The target is a DUF5605 domain-containing protein from the Terrabacteria group, possibly just one domain of it.

Target sequence: MNPEEVLWWSKGGKLTGSSPDRIAFLRRIVEESPGGVLDPLPSDWDVPCAGVKDDYYLYYFGFNQPKFRNMNRKAGIHYRVEIIDTWNMTVETLPGTYEGSFRIELPGTQYMAVRLTRAVS

Starting nanobody (both chains numbered sequentially): EVQLVESGGGLVQTGDSLRLSCAASGSIIGGGTAAWFRQAPGKQRELVARVWPNGNTNYADFAKVRFTISRDTAKQTVYLQMSSLRPEDTAVYYCAVFAGYNNYWGQGTQVTVSS

This is the structural model for those sequences.
């Protein structure tokens, strides 16, 4: 998935009235990605995923209302996990690191994203 | 800078109830996610309860029946009502608020449950 595909949800939705702030929020997320870009990756679900294999994963759930997601990553690679609410423009950094198989709790609302960033040690 | 201050911790007996409070010095509750975490000696910090901006809540398994998170956006305060306390609930309890790109943490309040 390329940067334009990540941004499609900000252009087709109900962004009237909050568009400048939400655009800035989304731009910052893209700029924080490795190399300032979002390259598509395969996803275990039928949702967009972008990043760098093993190093960085950004999942966007769009209109889905997930209450959780089970992640299955390689054992031995530790990730910092962030829950991103693109509608309310918040980033929750979960304490600690996660590896292998783990569950991420989500609010059951639309326009959520999850970011996994490989932790140094 | 916005700060979170926890209060309401202390020494209690098994079976007691305790209400923790977390006051924010600025207007950050309601527009972000508010949560309580705890950390017992030698363990990693773990989620107790969370309330998302829409009001939906999420609880750790050990907290689902015995603990209730709530918030008062007018007072900029988050609460954790704990009941039927057990010795394994002994920990430092931390308030957290995730608003925008900021992750705000309190300094913690000690809860000790004796048999």
């Amino acid at each position: 998935m390329n940067p334009e595909e990540v941004l499609w949800w900000s252009k087709g939705g109900k962004l009237t009235g909050s568009s400048p702030d939400r655009i800035a929020f989304l731009r910052r997320i893209v700029e924080e990605s490795p190399g300032g870009v979002l390259d598509p990756l395969p996803s275990d679900w039928d949702v967009p995923c972008a990043g760098v294999k093993d190093d960085y994963y950004l999942y966007y759930f769009g209109f889905n209302q997930p209450k959780f997601r089970n992640m299955n990553r390689k054992a031995g690679i530790h990730y910092r996990v962030e829950i991103i609410d693109t509608w309310n423009m918040t980033v929750e950094t979960l304490p600690g690191t996660y590896e292998g198989s783990f569950r991420i709790e989500l609010p059951g609302t639309q326009y959520m994203a999850v970011r996994l960033t490989r932790a140094v040690s | 800078e916005v700060q979170l201050v926890e209060s309401g911790g202390g020494l209690v007996q098994t079976g007691d109830s305790l209400r923790l409070s977390c006051a924010a010095s600025g207007s950050i509750i309601g527009g972000g996610t508010a949560a309580w975490f705890r950390q017992a000696p030698g363990k990693q910090r773990e989620l107790v309860a969370r309330v998302w901006p829409n009001g939906n809540t999420n609880y750790a398994d050990f907290a689902k029946v015995r603990f209730t998170i709530s918030r008062d956006t007018a007072k900029q305060t988050v609460y954790l009502q704990m009941s039927s306390l057990r010795p394994e609930d002994t920990a430092v309890y931390y308030c957290a608020v995730f608003a925008g790109y900021n992750n705000y943490w309190g300094q913690g309040t000690q809860v000790t449950v004796s048999s």

All structures and outcomes here are computed predictions, untested by experiment.

## Candidate 1: positions 53 and 98

The binder's Pro53 in CDR2, which rests on target Asn88, changes to Asp, and Phe98 in CDR3, which lies against target Glu92, to Tyr. Per the model, the pair probably impairs recognition of the target. Tyr98 keeps the Glu92 contact, but Asp53 only grazes Asn88. That looser fit may matter, though either substitution could be responsible. Neither is kept.

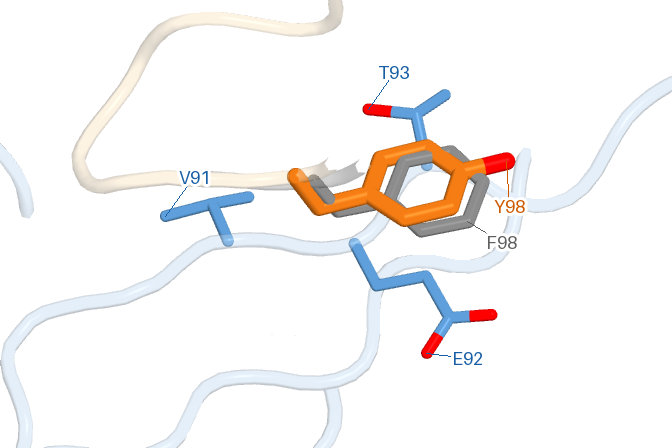
Phe98 to Tyr beside target Val91, Glu92 and Thr93, with the old side chain gray, the new one orange and target residues blue. In every panel, a dashed line is a polar contact in that particular model; a bond that most other predictions lack is treated as absent in the text.

## Candidate 2: positions 52 and 98

The substitutions are Trp52 to Val in CDR2 and Phe98 to Lys. Trp52 lies across target Glu105, Leu106 and Pro107, while Phe98 meets Glu92. If both are made, the binder is predicted to bind much worse. The model cannot place it reliably, perhaps because two broad aromatic surfaces vanish at once. The starting sequence remains the working design.

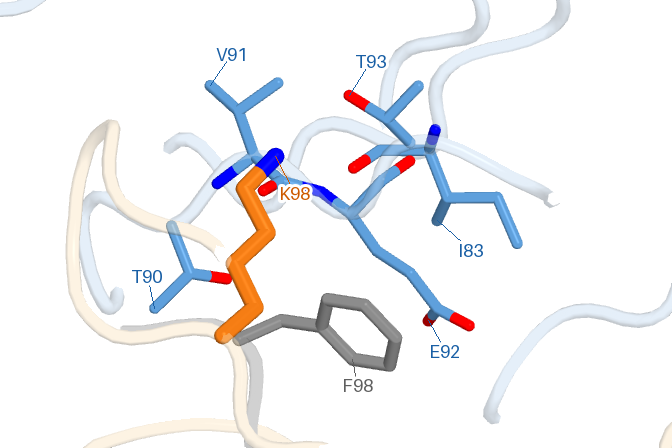
Phe98 to Lys, overlaid on the earlier pose, near target Ile83 and Thr90 to Thr93.

## Candidate 3: position 58

Asn58, a CDR2 residue touching target Glu105, becomes Lys. When this is introduced into the working design, predicted binding declines sharply, and it is dropped. No dependable binding arrangement emerges. Lysine might be expected to pair with the glutamate, but its length may not suit the space, and target Lys67 is also nearby.

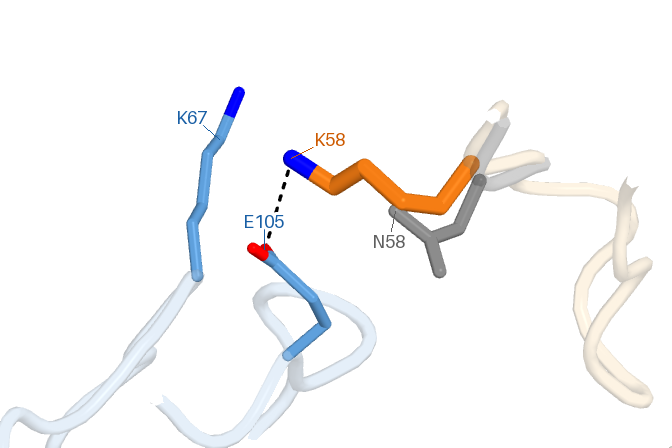
Asn58 to Lys, with target Lys67 and Glu105.

## Candidate 4: position 101

The substitution is Tyr101 to Leu in CDR3. The tyrosine sits against target Phe25, Arg28 and Val91 and hydrogen-bonds to the backbone of Phe25 and Ile29 in a helix. If it is replaced, binding is expected to stay roughly flat. Leucine still meets Phe25 and Arg28 but loses Val91 and the hydrogen bonds, which suggests those contribute little. The working design keeps Tyr101.

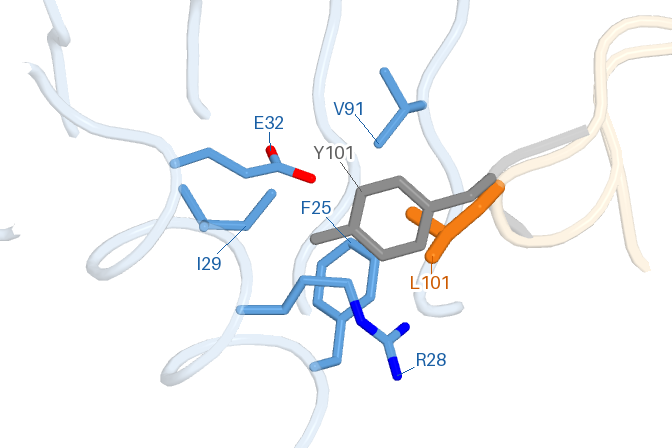
Tyr101 to Leu among target Phe25, Arg28, Ile29, Glu32 and Val91.

## Candidate 5: positions 31 and 54

Gly31 to Glu in CDR1 comes with Asn54 to Ser in CDR2. Gly31 skims target Asn88 and Thr90, and Asn54 skims Pro107 and Thr109. For this variant, the modelled interface binds worse, and the pair is set aside. Glu31 has the same faint contacts, while Ser54 retains only Thr109. Such marginal changes do not explain the decline.

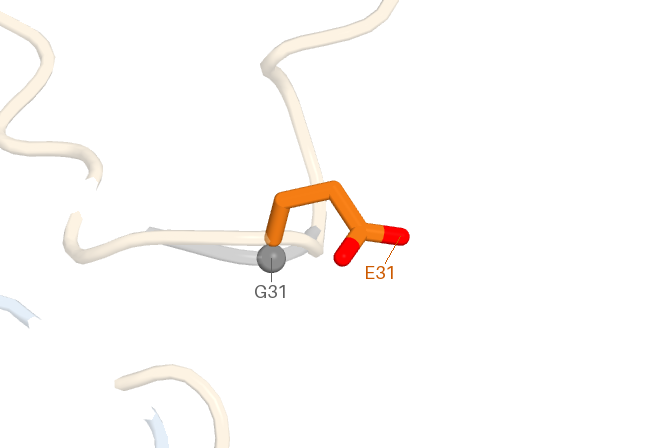
Gly31 to Glu, with no target residue close enough to draw.

## Candidate 6: position 50

Arg50 in CDR2, which forms a salt bridge with target Glu92, becomes Tyr. Per the model, this probably enhances recognition of the target. Tyr50 hydrogen-bonds to Glu92 and lies against both Glu92 and Glu105. The binder's Leu47 now reaches Glu105, and its Asn58 gains hydrogen bonds to Glu105 and the target's Lys67 backbone, although Tyr101 loses its bond to target Ile29.

A ring that spans the two glutamates while supplying a polar partner seems to suit this surface better than a flexible positive charge. Tyr50 joins the working design.

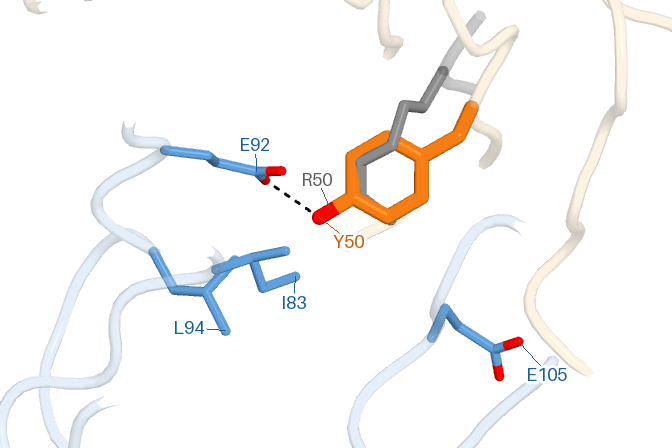
Arg50 to Tyr, facing target Ile83, Glu92, Leu94 and Glu105.

## Candidate 7: positions 58 and 101

The substitutions are Asn58 to Ser and Tyr101 to Glu. Asn58 hydrogen-bonds to target Glu105 and the backbone of Lys67 and Leu106, while Tyr101 contacts Phe25, Arg28 and Val91. If both are made, the binder is predicted to bind better.

Ser58 keeps the Leu106 bond and still touches Glu105. Glu101 stays against Phe25 and forms a salt bridge with Arg28, despite sitting near the like-charged target Glu32. The binder's Pro53 slips off target Asn88. The salt bridge or the smaller residue at 58 may help, but their effects cannot be separated. Both are carried forward.

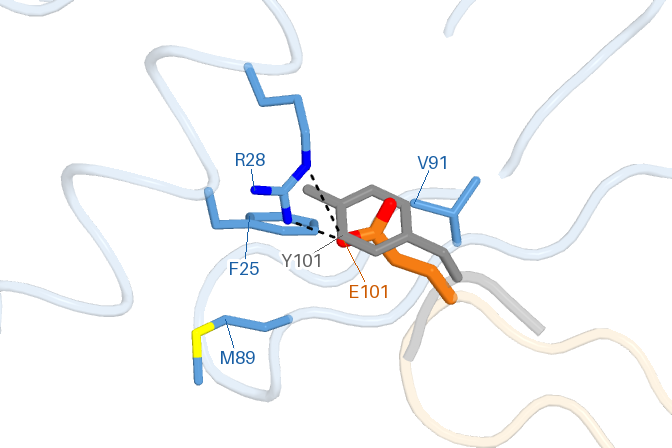
Tyr101 to Glu, with target Phe25, Arg28, Met89 and Val91.

## Candidate 8: positions 56 and 100

Asn56 in CDR2 becomes Tyr, and Gly100 in CDR3 becomes Pro. Asn56 hydrogen-bonds to the target's Pro107 backbone, and Gly100 bonds backbone to backbone with target Val91. When these enter the working design, predicted binding falls steeply.

The binder shifts: Tyr56 only brushes Pro107, Pro100 meets target Thr90, and Glu101 leaves the target helix. Proline lacks a backbone NH and restricts the loop's shape, which could break the Val91 pairing, but the lost Asn56 bond may matter too. Both are discarded.

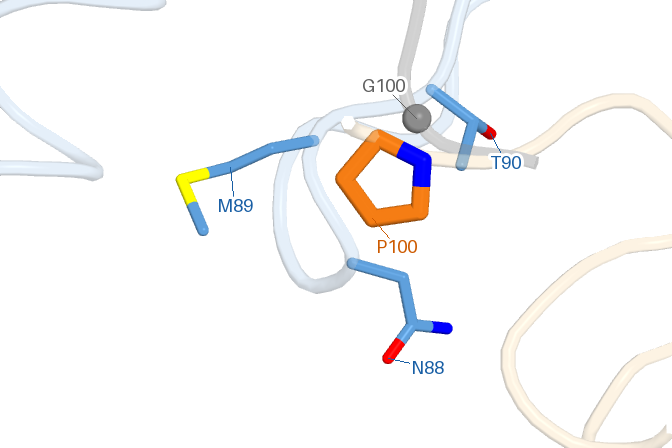
Gly100 to Pro beside target Asn88, Met89 and Thr90.

## Candidate 9: positions 50 and 98

Tyr50 to Asn and Phe98 to Leu replace rings that both contact target Glu92, with Tyr50 also reaching Glu105. If they are applied, binding is expected to go down sharply. The complex becomes too uncertain to read contacts from. The smaller side chains plausibly leave Glu92 poorly covered, and the working design retains both rings.

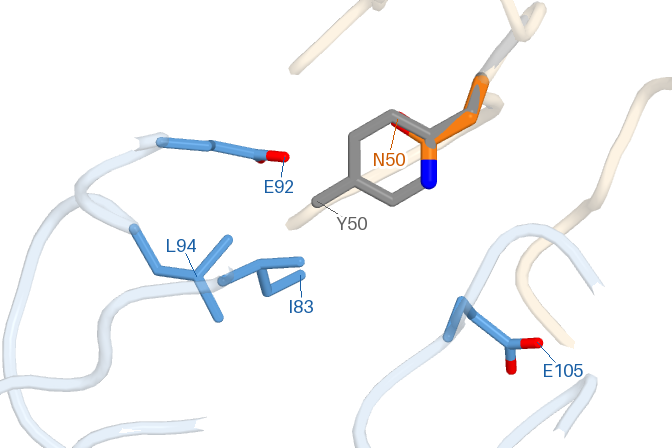
Tyr50 to Asn, overlaid on the earlier pose, with target Ile83, Glu92, Leu94 and Glu105.

## Candidate 10: position 58

Ser58, which touches target Glu105 and bonds to the Leu106 backbone, becomes Gly. For this variant, the modelled interface binds far worse, with no trustworthy docking arrangement. Glycine removes the polar side chain and may loosen the local backbone. Taken with the lysine result, this suggests the site suits a compact polar residue. Ser58 stays.

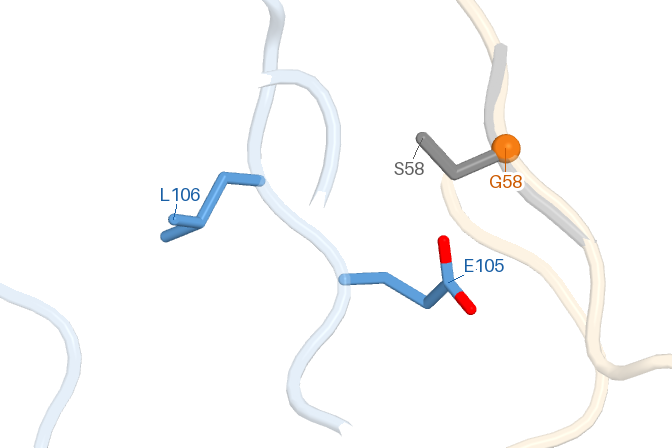
Ser58 to Gly, overlaid on the earlier pose, beside target Glu105 and Leu106.

## Candidate 11: positions 50 and 101

The substitutions are Tyr50 to Lys and Glu101 to Tyr. Tyr50 spans target Glu92 and Glu105, while Glu101 touches Phe25 and pairs with Arg28. Per the model, the combination probably impairs recognition severely, and it is not kept.

Lys50 forms a salt bridge with Glu92, Tyr101 regains Phe25, Arg28 and Val91, and Trp52 picks up target Ile83. However, the binder's Leu47 loses Glu105 and its Gln44 loses a bond to the target's Thr97 backbone. Since earlier working designs carried Tyr101, losing the ring at 50 is the likelier cause, though it is not isolated here.

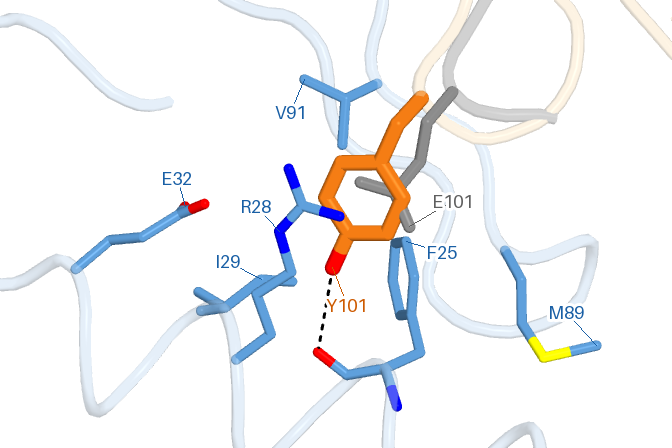
Glu101 to Tyr among target Phe25, Arg28, Ile29, Glu32, Met89 and Val91.

## Candidate 12: positions 100 and 103

In CDR3, Gly100 becomes Gln and Asn103 becomes His. Gly100 pairs with the target's Val91 backbone, and Asn103 hydrogen-bonds to the backbone of Val91 and Thr93. If both are changed, the binder is predicted to bind much worse. The model finds no convincing placement, possibly because bulkier residues cannot approach this strand closely enough. The working design is unchanged.

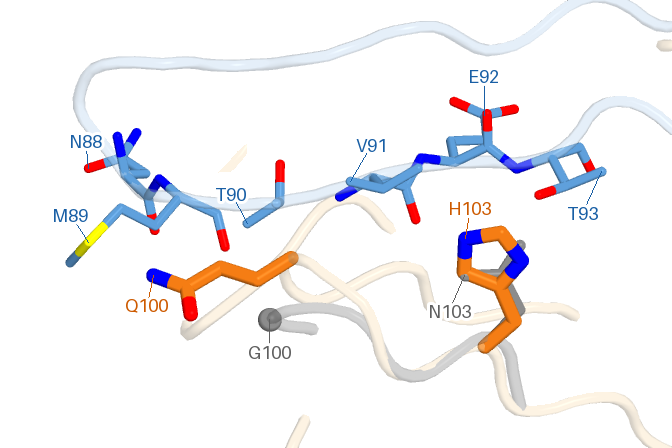
Gly100 to Gln and Asn103 to His, overlaid on the earlier pose, along target Asn88 to Thr93.

## Candidate 13: positions 52 and 101

Trp52 to Val comes with Glu101 to Ser. Trp52 covers target Glu105 to Pro107, and Glu101 engages Phe25 and Arg28. When the pair is introduced, predicted binding declines steeply and the binder's position is uncertain, so neither is adopted. Both variants containing Val52 fare badly, which points toward the missing tryptophan, but each carries a second substitution.

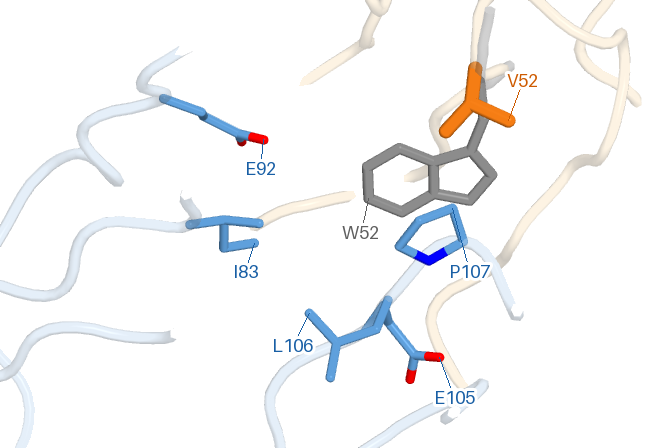
Trp52 to Val, overlaid on the earlier pose, with target Ile83, Glu92 and Glu105 to Pro107.

## Candidate 14: position 50

Tyr50, hydrogen-bonded to target Glu92 and lying against Glu105, becomes Pro. If this is applied, binding is expected to drop a long way. No reliable complex is predicted. Proline offers neither the reach nor the hydroxyl of tyrosine and may distort the binder's strand. Tyr50 remains.

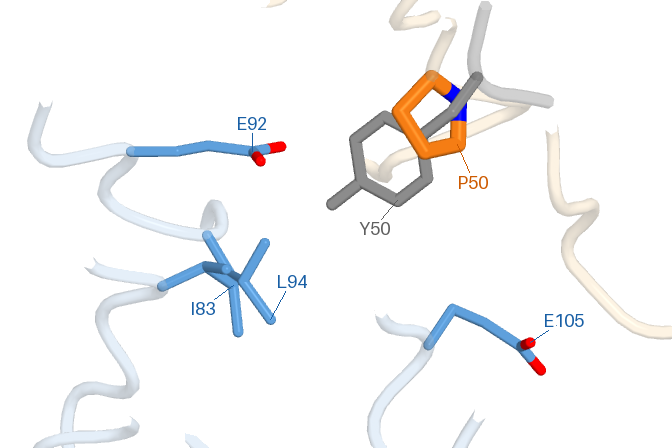
Tyr50 to Pro, with target Ile83, Glu92, Leu94 and Glu105.

## Candidate 15: positions 53 and 101

The substitutions are Pro53 to Ile and Glu101 to Trp. Pro53 now has no consistent target contact, while Glu101 meets target Phe25 and Arg28 and lies near Glu32. For this variant, the modelled interface binds better.

Ile53 restores contact with target Asn88, and Trp101 lies against Phe25, Arg28 and Val91. Added nonpolar contact and relief of the repulsion from Glu32 may outweigh the lost salt bridge, though neither substitution can be credited alone. Both enter the working design.

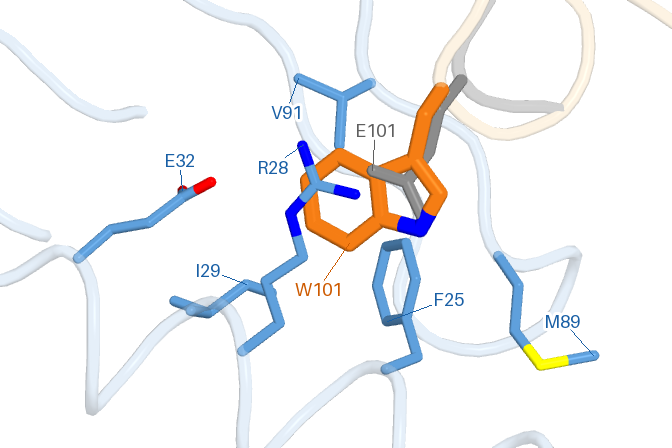
Glu101 to Trp among target Phe25, Arg28, Ile29, Glu32, Met89 and Val91.

## Candidate 16: positions 100 and 103

Gly100 to Gln and Asn103 to Val alter the residues that hydrogen-bond along the target backbone at Val91 and Thr93. Per the model, they probably impair recognition greatly. Gln100 touches target Met89 instead, Val103 makes no lasting contact, and the binder's Trp105 loses target Pro95. The lost backbone bonds are a likely reason, and the pair is dropped.

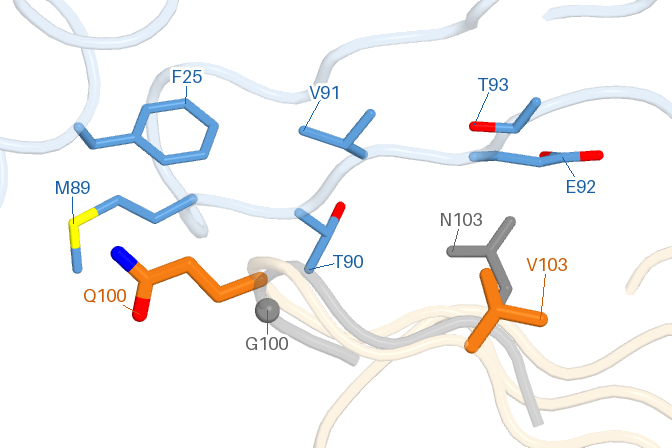
Gly100 to Gln and Asn103 to Val, with target Phe25 and Met89 to Thr93.

## Candidate 17: position 52

Trp52, lying over target Glu105, Leu106 and Pro107, becomes Tyr. If this is made, the binder is predicted to bind far worse, and the model cannot settle on a placement. Aromatic character alone appears insufficient: the larger indole may be needed to cover this patch, consistent with the valine variants. Trp52 stays.

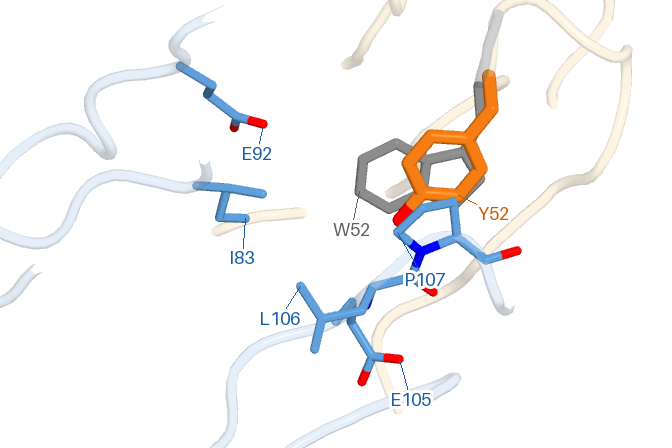
Trp52 to Tyr, overlaid on the earlier pose, with target Ile83, Glu92 and Glu105 to Pro107.

## What the predictions favor

The best design overall is candidate 15, which carries Arg50 to Tyr, Pro53 to Ile, Asn58 to Ser and Tyr101 to Trp. It is predicted to bind far better than the start, with a confidently modelled interface.

Final sequence: EVQLVESGGGLVQTGDSLRLSCAASGSIIGGGTAAWFRQAPGKQRELVAYVWINGNTSYADFAKVRFTISRDTAKQTVYLQMSSLRPEDTAVYYCAVFAGWNNYWGQGTQVTVSS

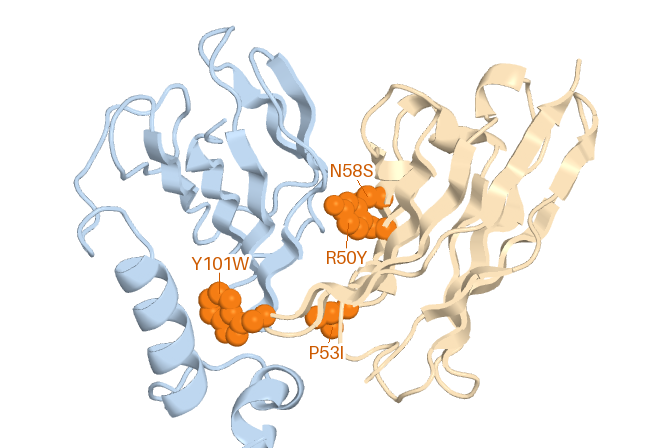
The final complex, with the target pale blue, the binder pale orange and side chains that differ from the start as orange spheres.

In CDR2, the predictions favor Tyr50 across target Glu92 and Glu105, Trp52 over Glu105 to Pro107, and a compact polar residue at 58. These have the clearest support from single substitutions. The best design also has Ile53 against target Asn88 and Asn56 bonded to the Pro107 backbone, while framework residues Phe37, Gln44, Arg45 and Trp105 hold the target's Leu94 to Thr97 loop.

In CDR3, they favor keeping Phe98 against target Glu92, and Gly100 and Asn103 bonded to the strand at Val91 and Thr93, although these were only varied in pairs. Position 101, facing target Phe25 and Arg28, is more tolerant, accepting Tyr, Leu, Glu and, in the best design, Trp.

The predictions argue against shrinking the rings at 50 and 52, putting Gly at 58, or disturbing the backbone bonds from 100 and 103. They also discourage adding lysine simply to match the target's glutamates, since every variant with a new Lys at 50, 58 or 98 is predicted to bind far worse.